A tyrosine on a helix of bacterial ribonuclease Z is the landmark of this site. The starting antibody Fv surrounds its ring with heavy-chain side chains and hydrogen-bonds to it, while the light chain lies against a strand near the target's N-terminus. All structures and binding effects here come from computed models of the complex, and none has been measured.

Target: MKIKNKDNYVILADEYDDINDFVSFLEYQIPVKFKGQNVVLNLLDYKALTLDQLIMFMKVNTKHRATKQSFVIVTNTVNPDEIPVELVVVPTLQEGEDVVEMEEIERDLGF

Starting design: VH: QVQLQESGPGLVKPSQTLSLTCSFSGFSGDTSLAEWGWIRQPSGKGLEWLAYIFPKNFKEYNPSLKSRLTISKDTSKNQVSLKITSVTAADTAVYFCARVENNSLAYWGQGTLVTVSS VL: DIQMTQSTSSLSASVGDRVTITCRASQRVSNSLAWYQQKPGKAVKLLIYYADKLQSGVPSRFSGSGSGTDYTLTISSLQQEDFATYFCQQHFGYPSTFGQGTKLEIK

Folding the sequences together gives this model.
Amino acid sequence: MKIKNKDNYVILADEYDDINDFVSFLEYQIPVKFKGQNVVLNLLDYKALTLDQLIMFMKVNTKHRATKQSFVIVTNTVNPDEIPVELVVVPTLQEGEDVVEMEEIERDLGF
Amino acid sequence: QVQLQESGPGLVKPSQTLSLTCSFSGFSGDTSLAEWGWIRQPSGKGLEWLAYIFPKNFKEYNPSLKSRLTISKDTSKNQVSLKITSVTAADTAVYFCARVENNSLAYWGQGTLVTVSS
Amino acid sequence: DIQMTQSTSSLSASVGDRVTITCRASQRVSNSLAWYQQKPGKAVKLLIYYADKLQSGVPSRFSGSGSGTDYTLTISSLQQEDFATYFCQQHFGYPSTFGQGTKLEIK
Repeated sequence: MKIKNKDNYVILADEYDDINDFVSFLEYQIPVKFKGQNVVLNLLDYKALTLDQLIMFMKVNTKHRATKQSFVIVTNTVNPDEIPVELVVVPTLQEGEDVVEMEEIERDLGF
Repeated sequence: QVQLQESGPGLVKPSQTLSLTCSFSGFSGDTSLAEWGWIRQPSGKGLEWLAYIFPKNFKEYNPSLKSRLTISKDTSKNQVSLKITSVTAADTAVYFCARVENNSLAYWGQGTLVTVSS
Repeated sequence: DIQMTQSTSSLSASVGDRVTITCRASQRVSNSLAWYQQKPGKAVKLLIYYADKLQSGVPSRFSGSGSGTDYTLTISSLQQEDFATYFCQQHFGYPSTFGQGTKLEIK
């Protein structure tokens, strides 16, 4: 797993090209290693990511957001109209970083 | 008292597979929930992390070596193993196993020297 | 990959001295940094984890500090048994990486 640290979020990406294993490892690693951190999940290396594969991240997304932390998925291969509203998905890393910043501002203001 | 002991072949010929075993004892609790690592140190050089093994058999490898590395554990034997395929002289080093706690290498074995030579 | 740089490879000091050893990361590591002591013929010893947490059984004369990319190990009053090589390690990213080491020698 590739990890890039920013001041108020981490960028996570897969290195092993096995999405099932990556989902399972994130379910283990996020509550242990990235507790209290906002997460940007970079899936851009998955050039043919499907909606069914994207939905596999729903469990880790819901659990992490329940701790009042951002979980933003970066991919550009899935039709936005088909994506469940519970997942925050953007097509670029810059947009992912912008969403984390916006959500932090909203949390700081009590929204 | 906690103990780790590495066991290896001492001498390996180039192109062969290097197999290392770490035997551990004295740890309390469920060792299937433990994290373990392998590290090496070439003579007179720095430390190089090789691999971690996590609960539920999750693994992370040093990307520069991952095509040649296999880490495994056998909790029934209190063992963690490392294999390195297609060895060269650059794989000559002291090899250490370690128990991970708090994402740090909390307990280390004494190390075992492996020499790759004809 | 995150490079860890210990700019000093060797340091001479006397018993009783206050010694600092520095480590710089090429990227921010969010205090995911450990310090180790290595002596010939001995198992490597963890001193500090999470940049500033003292490992159980380590003397209180050892302390860690720093944030972001710059970290230090301090020995407040050097003892005879503290002459060794000291390594930093970042455990934030993969590969996990070590500094090249700082050898602390008797002056």

Residues are numbered sequentially along each chain, without an antibody numbering scheme. The tyrosine is target Y28, and the starting design serves as the first running best.

If light-chain R28->G and Y94->W's basic counterpart, Y94->R, are engineered into this binder, the target is predicted to find it a far looser partner. Light-chain R28 forms a salt bridge with target D7, and light-chain Y94 rests on target I3. Glycine cannot keep the bridge, and arginine puts a charge beside a hydrophobic side chain. The mutant cannot be placed reliably on the target, so either substitution may be responsible.

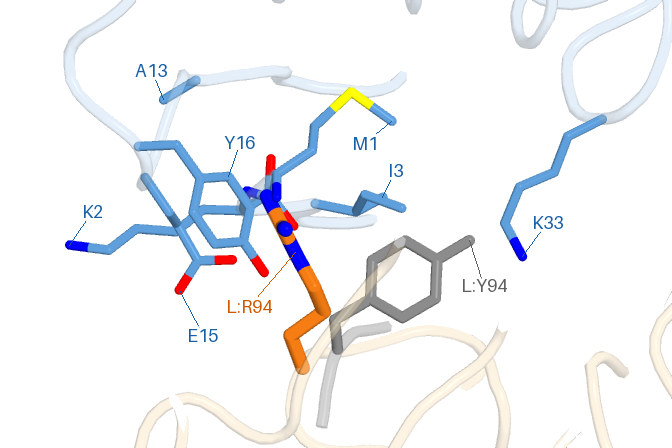
Light-chain Y94->R is overlaid on the earlier pose, with the old side chain gray, the new one orange, and target residues including M1, I3 and K33 blue. These views use one predicted model apiece and draw its polar contacts as dashes; some don't hold up in repeat predictions, and the text doesn't count them.

From what the model says, light-chain S32->N likely enhances binding. The serine has no consistent partner, whereas asparagine lies against target K33 and hydrogen-bonds to its backbone. The longer reach of the amide plausibly explains the gain, although some heavy-chain contacts with target Y16 and F25 lapse. This mutant becomes the running best.

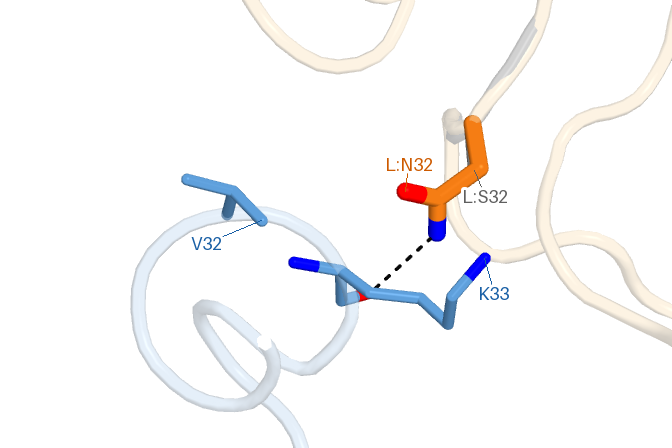
Light-chain S32->N appears beside target V32 and K33, with the old binder overlaid on the new pose.

Assessed with heavy-chain E35->Y and light-chain S30->I, the binder outperforms the running best in the prediction. Each position gives up a hydrogen bond but keeps its packing, the first against target Y28 and the second against target Q37. Heavy-chain L33 and N103 gain bonds to target Y28 and Q29, respectively, while light-chain Y50 and Y94 lose their bonds to the helix. The credit cannot be divided, and both substitutions carry forward.

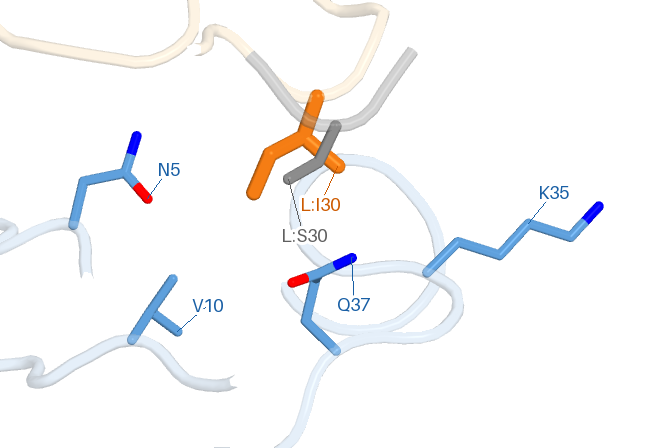
Light-chain S30->I is shown with target N5, V10, K35 and Q37.

Heavy-chain P55->I probably impairs binding severely, according to the model. Proline sits against target Y28 and also restricts the backbone of CDR-H2. Isoleucine is hydrophobic too but lacks that constraint, so the loop's shape may be what matters. No dependable complex emerges to test this idea, and proline stays.

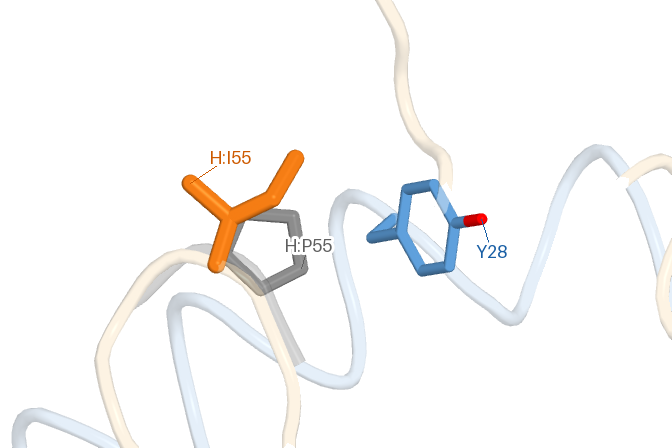
Heavy-chain P55->I is shown beside target Y28.

With heavy-chain F54->Y and light-chain N32->Q built in, the target is expected to find the binder a much looser partner. The phenylalanine touches target F25 and Y28, and the asparagine bonds to the backbone of target K33. An added hydroxyl or methylene could upset either fit, but the mutant's placement is too uncertain to say which. Neither is kept.

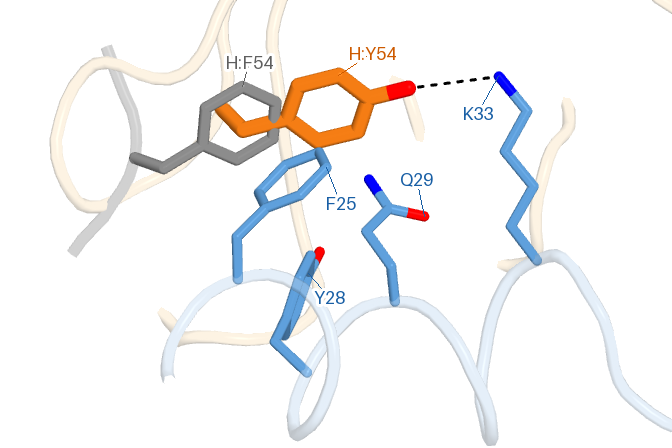
Heavy-chain F54->Y is shown among target F25, Y28, Q29 and K33.

The model suggests that heavy-chain E60->L with light-chain Q27->T greatly diminishes binding. The glutamate lies near the like charge of target E15, yet it hydrogen-bonds to target Y16 and the backbone of target M1. Leucine would remove the bonds along with the repulsion. Light-chain Q27 only grazes target N5, making the glutamate the likelier loss, though no trustworthy structure confirms it.

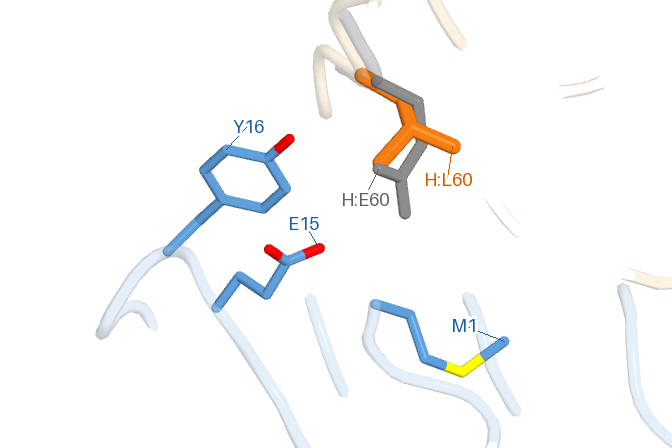
Heavy-chain E60->L is overlaid on the earlier pose near target M1, E15 and Y16.

Modelled with heavy-chain Y35->L and K59->F, the binder falls far short of the running best. Leucine replaces a ring that lies against target Y28, and phenylalanine replaces a lysine that merely brushes target Y16. The mutant finds no convincing position on the target, so the cause remains open.

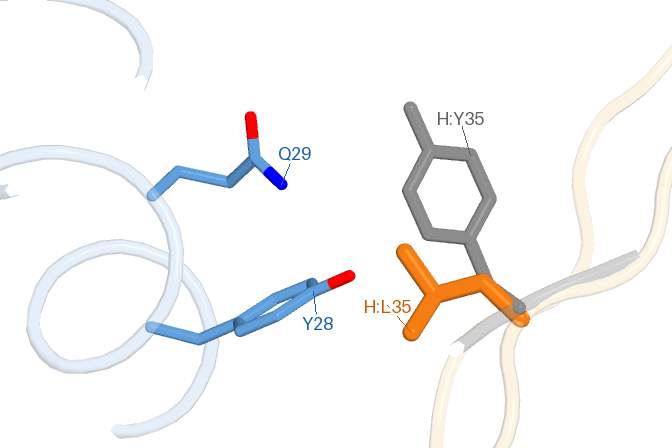
Heavy-chain Y35->L is overlaid on the earlier pose near target Y28 and Q29.

Heavy-chain Y35->I with light-chain F92->N probably impairs binding, and by a large predicted margin. Besides the ring that meets target Y28, this mutant loses one that covers target I3, N5 and F34. A small polar amide seems poorly suited to that mostly hydrophobic patch, but the new contacts cannot be modelled reliably. The running best stands.

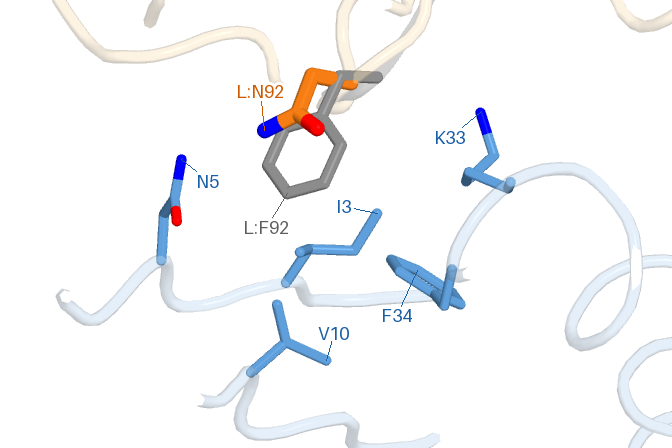
Light-chain F92->N is overlaid on the earlier pose near target I3, N5, V10 and F34.

If heavy-chain Y35->E and F58->R are introduced, the target is predicted to find the binder a tighter partner. Arginine preserves the phenylalanine's packing against target Y16 and F25 and adds salt bridges to target D14 and D21. Its aliphatic stem and charged tip appear well matched to an aromatic patch with an acidic rim. The restored glutamate again hydrogen-bonds to target Y28, and the helix regains its bonds to light-chain Y50 and Y94 while losing those to heavy-chain L33 and N103. Both substitutions carry forward, their separate effects unresolved.

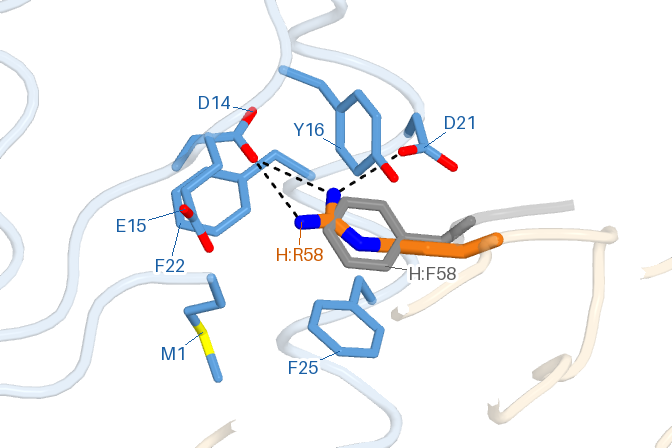
Heavy-chain F58->R is shown with target D14, Y16, D21 and F25.

By the model's account, light-chain H91->N likely enhances binding. Both residues bond to target K33 through their own backbone, so the direct contact does not explain the gain. Nearby, light-chain Y94 picks up packing with target M1 and a hydrogen bond to target K33, which suggests that the smaller side chain lets CDR-L3 settle differently. This mutant becomes the running best.

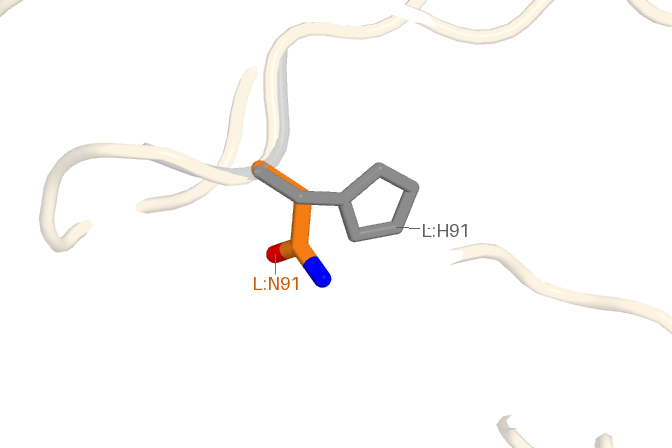
Light-chain H91->N is shown with no target residue close enough to be drawn.

Assessed with heavy-chain E60->I and light-chain Y94->W, the binder is predicted to underperform the running best. Isoleucine escapes the repulsion from target E15, but forfeits the bond to target M1 and scarcely reaches target F25. Tryptophan spreads over target M1, I3, F25, Q29 and K33 without the tyrosine's hydrogen bonds to Q29 and K33. Broader packing apparently does not repay the lost polar contacts.

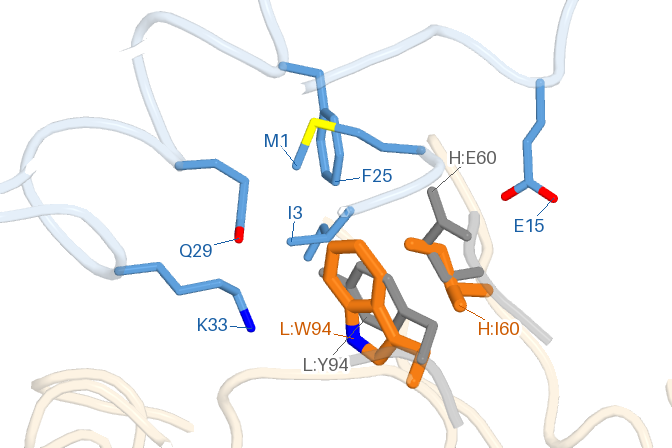
Light-chain Y94->W and heavy-chain E60->I are shown with target M1, I3, E15, F25, Q29 and K33.

Heavy-chain F54->I with light-chain F92->L probably impairs binding, as modelled. Isoleucine still meets target F25 and Y28, while leucine keeps target I3 and F34 but no longer reaches target N5 or V10. Contacts with target M1 also lapse. The smaller side chains may fill these surfaces less completely than rings do, and both phenylalanines stay.

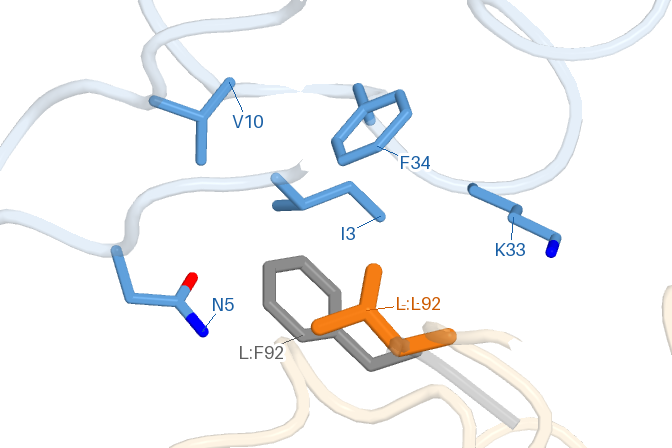
Light-chain F92->L is shown with target I3, N5, V10 and F34.

Given heavy-chain R58->G and light-chain R28->K, the target is expected to find this binder a far looser partner. Glycine abandons the salt bridges to target D14 and D21 and the packing on target Y16 and F25, and neighbouring heavy-chain K59 loses its backbone bond to target Y16. Lysine gains a salt bridge to target D7, so the glycine is the more plausible cause. Neither is retained.

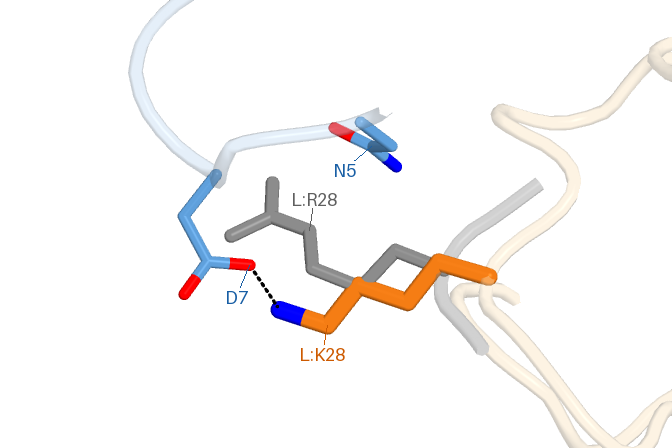
Light-chain R28->K is shown beside target N5 and D7.

From what the model says, heavy-chain F54->R likely diminishes binding sharply. Arginine keeps contact with target F25 but not target Y28, which also parts from heavy-chain P55. Unlike the arginine at heavy-chain 58, this one finds no acidic partner, so its charge may be a liability among the rings.

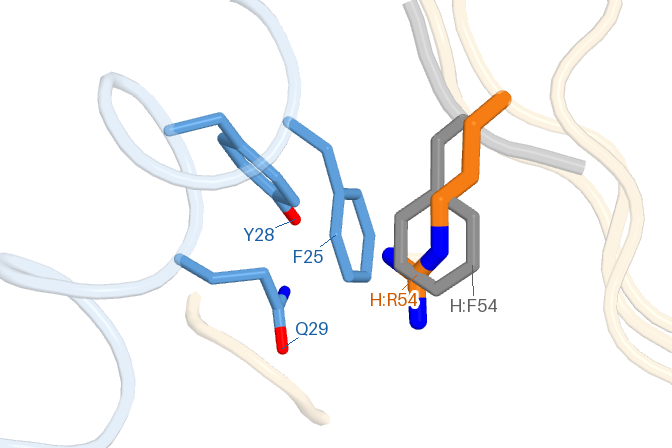
Heavy-chain F54->R is shown with target F25, Y28 and Q29.

Modelled with heavy-chain F54->Y alone, the binder performs about like the running best, which stays in place. Tyrosine meets target F25 and Y28 just as phenylalanine does, and the hydroxyl seems tolerated. This points to light-chain N32->Q as the trouble in the earlier pairing, although the surrounding design has since changed.

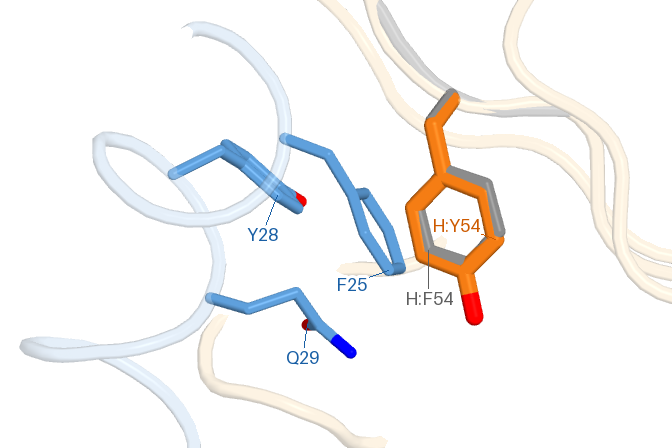
Heavy-chain F54->Y is shown with target F25, Y28 and Q29.

Heavy-chain F54->L probably impairs binding, with a large computed loss. Leucine still touches target F25 and Y28, and only the contact between light-chain Y94 and target M1 disappears, which hardly explains so large an effect. Taken with the other variants here, it suggests that a flat aromatic face matters beyond hydrophobicity alone.

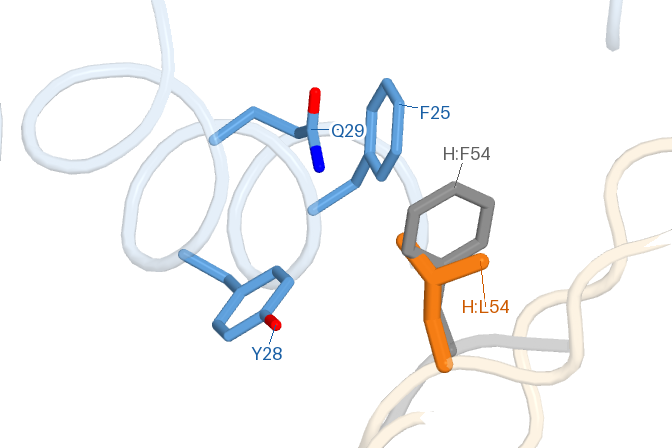
Heavy-chain F54->L is shown with target F25, Y28 and Q29.

If heavy-chain F54->L and R58->F are engineered in together, the target is predicted to find the binder a far looser partner. Leucine again meets target F25 and Y28, while phenylalanine lies against target D21, S24 and F25 without the arginine's salt bridges. Hydrogen bonds to target M1 and Y16 also go. Because leucine alone is so costly, the share owed to phenylalanine is unclear.

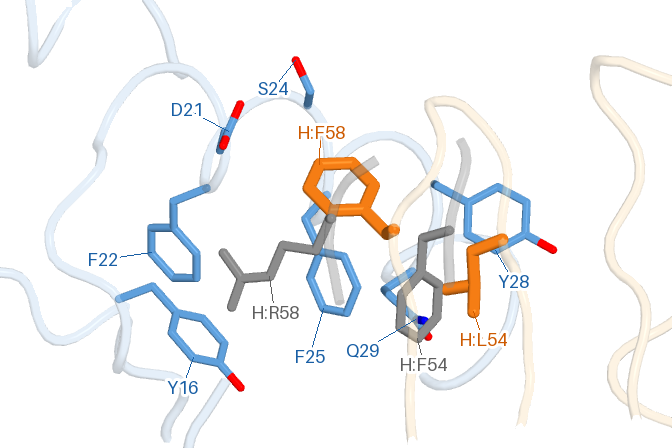
Heavy-chain R58->F and F54->L are shown with target Y16, D21, S24, F25 and Y28.

The best design overall carries heavy-chain F58->R and light-chain S30->I, S32->N and H91->N, with heavy-chain 35 back at its original glutamate. Its interface is modelled with confidence, and it is predicted to bind far better than the start.

Best design: VH: QVQLQESGPGLVKPSQTLSLTCSFSGFSGDTSLAEWGWIRQPSGKGLEWLAYIFPKNRKEYNPSLKSRLTISKDTSKNQVSLKITSVTAADTAVYFCARVENNSLAYWGQGTLVTVSS VL: DIQMTQSTSSLSASVGDRVTITCRASQRVINNLAWYQQKPGKAVKLLIYYADKLQSGVPSRFSGSGSGTDYTLTISSLQQEDFATYFCQQNFGYPSTFGQGTKLEIK

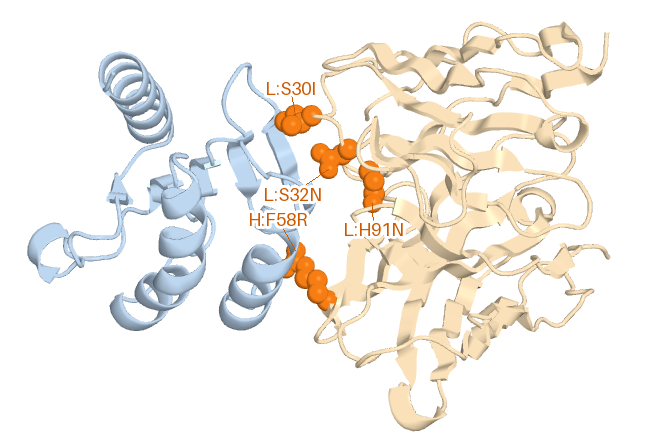
The whole complex shows the target in pale blue and the binder in pale orange, with side chains that differ from the start as orange spheres.

The predictions favor a binder that meets target F25 and Y28 with phenylalanine or tyrosine at heavy-chain 54 and proline at heavy-chain 55. Around that aromatic centre they favor arginine at heavy-chain 58, reaching target D14 and D21, and glutamates at heavy-chain 35 and 60, bonding to target Y28 and M1, although these preferences rest on paired substitutions. On the light chain, asparagine is favored at 32, where it reaches the backbone of target K33, and at 91, where its benefit seems indirect. Paired mutants also support light-chain F92 over target I3, V10 and F34, and light-chain Y94, which combines packing with hydrogen bonds.

The predictions disfavor aliphatic or positively charged replacements for the ring at heavy-chain 54, loss of the adjacent proline, and mutants that shrink heavy-chain 58 or light-chain 92. They also caution against making heavy-chain 60 hydrophobic simply to relieve a charge repulsion, since its hydrogen bonding goes too.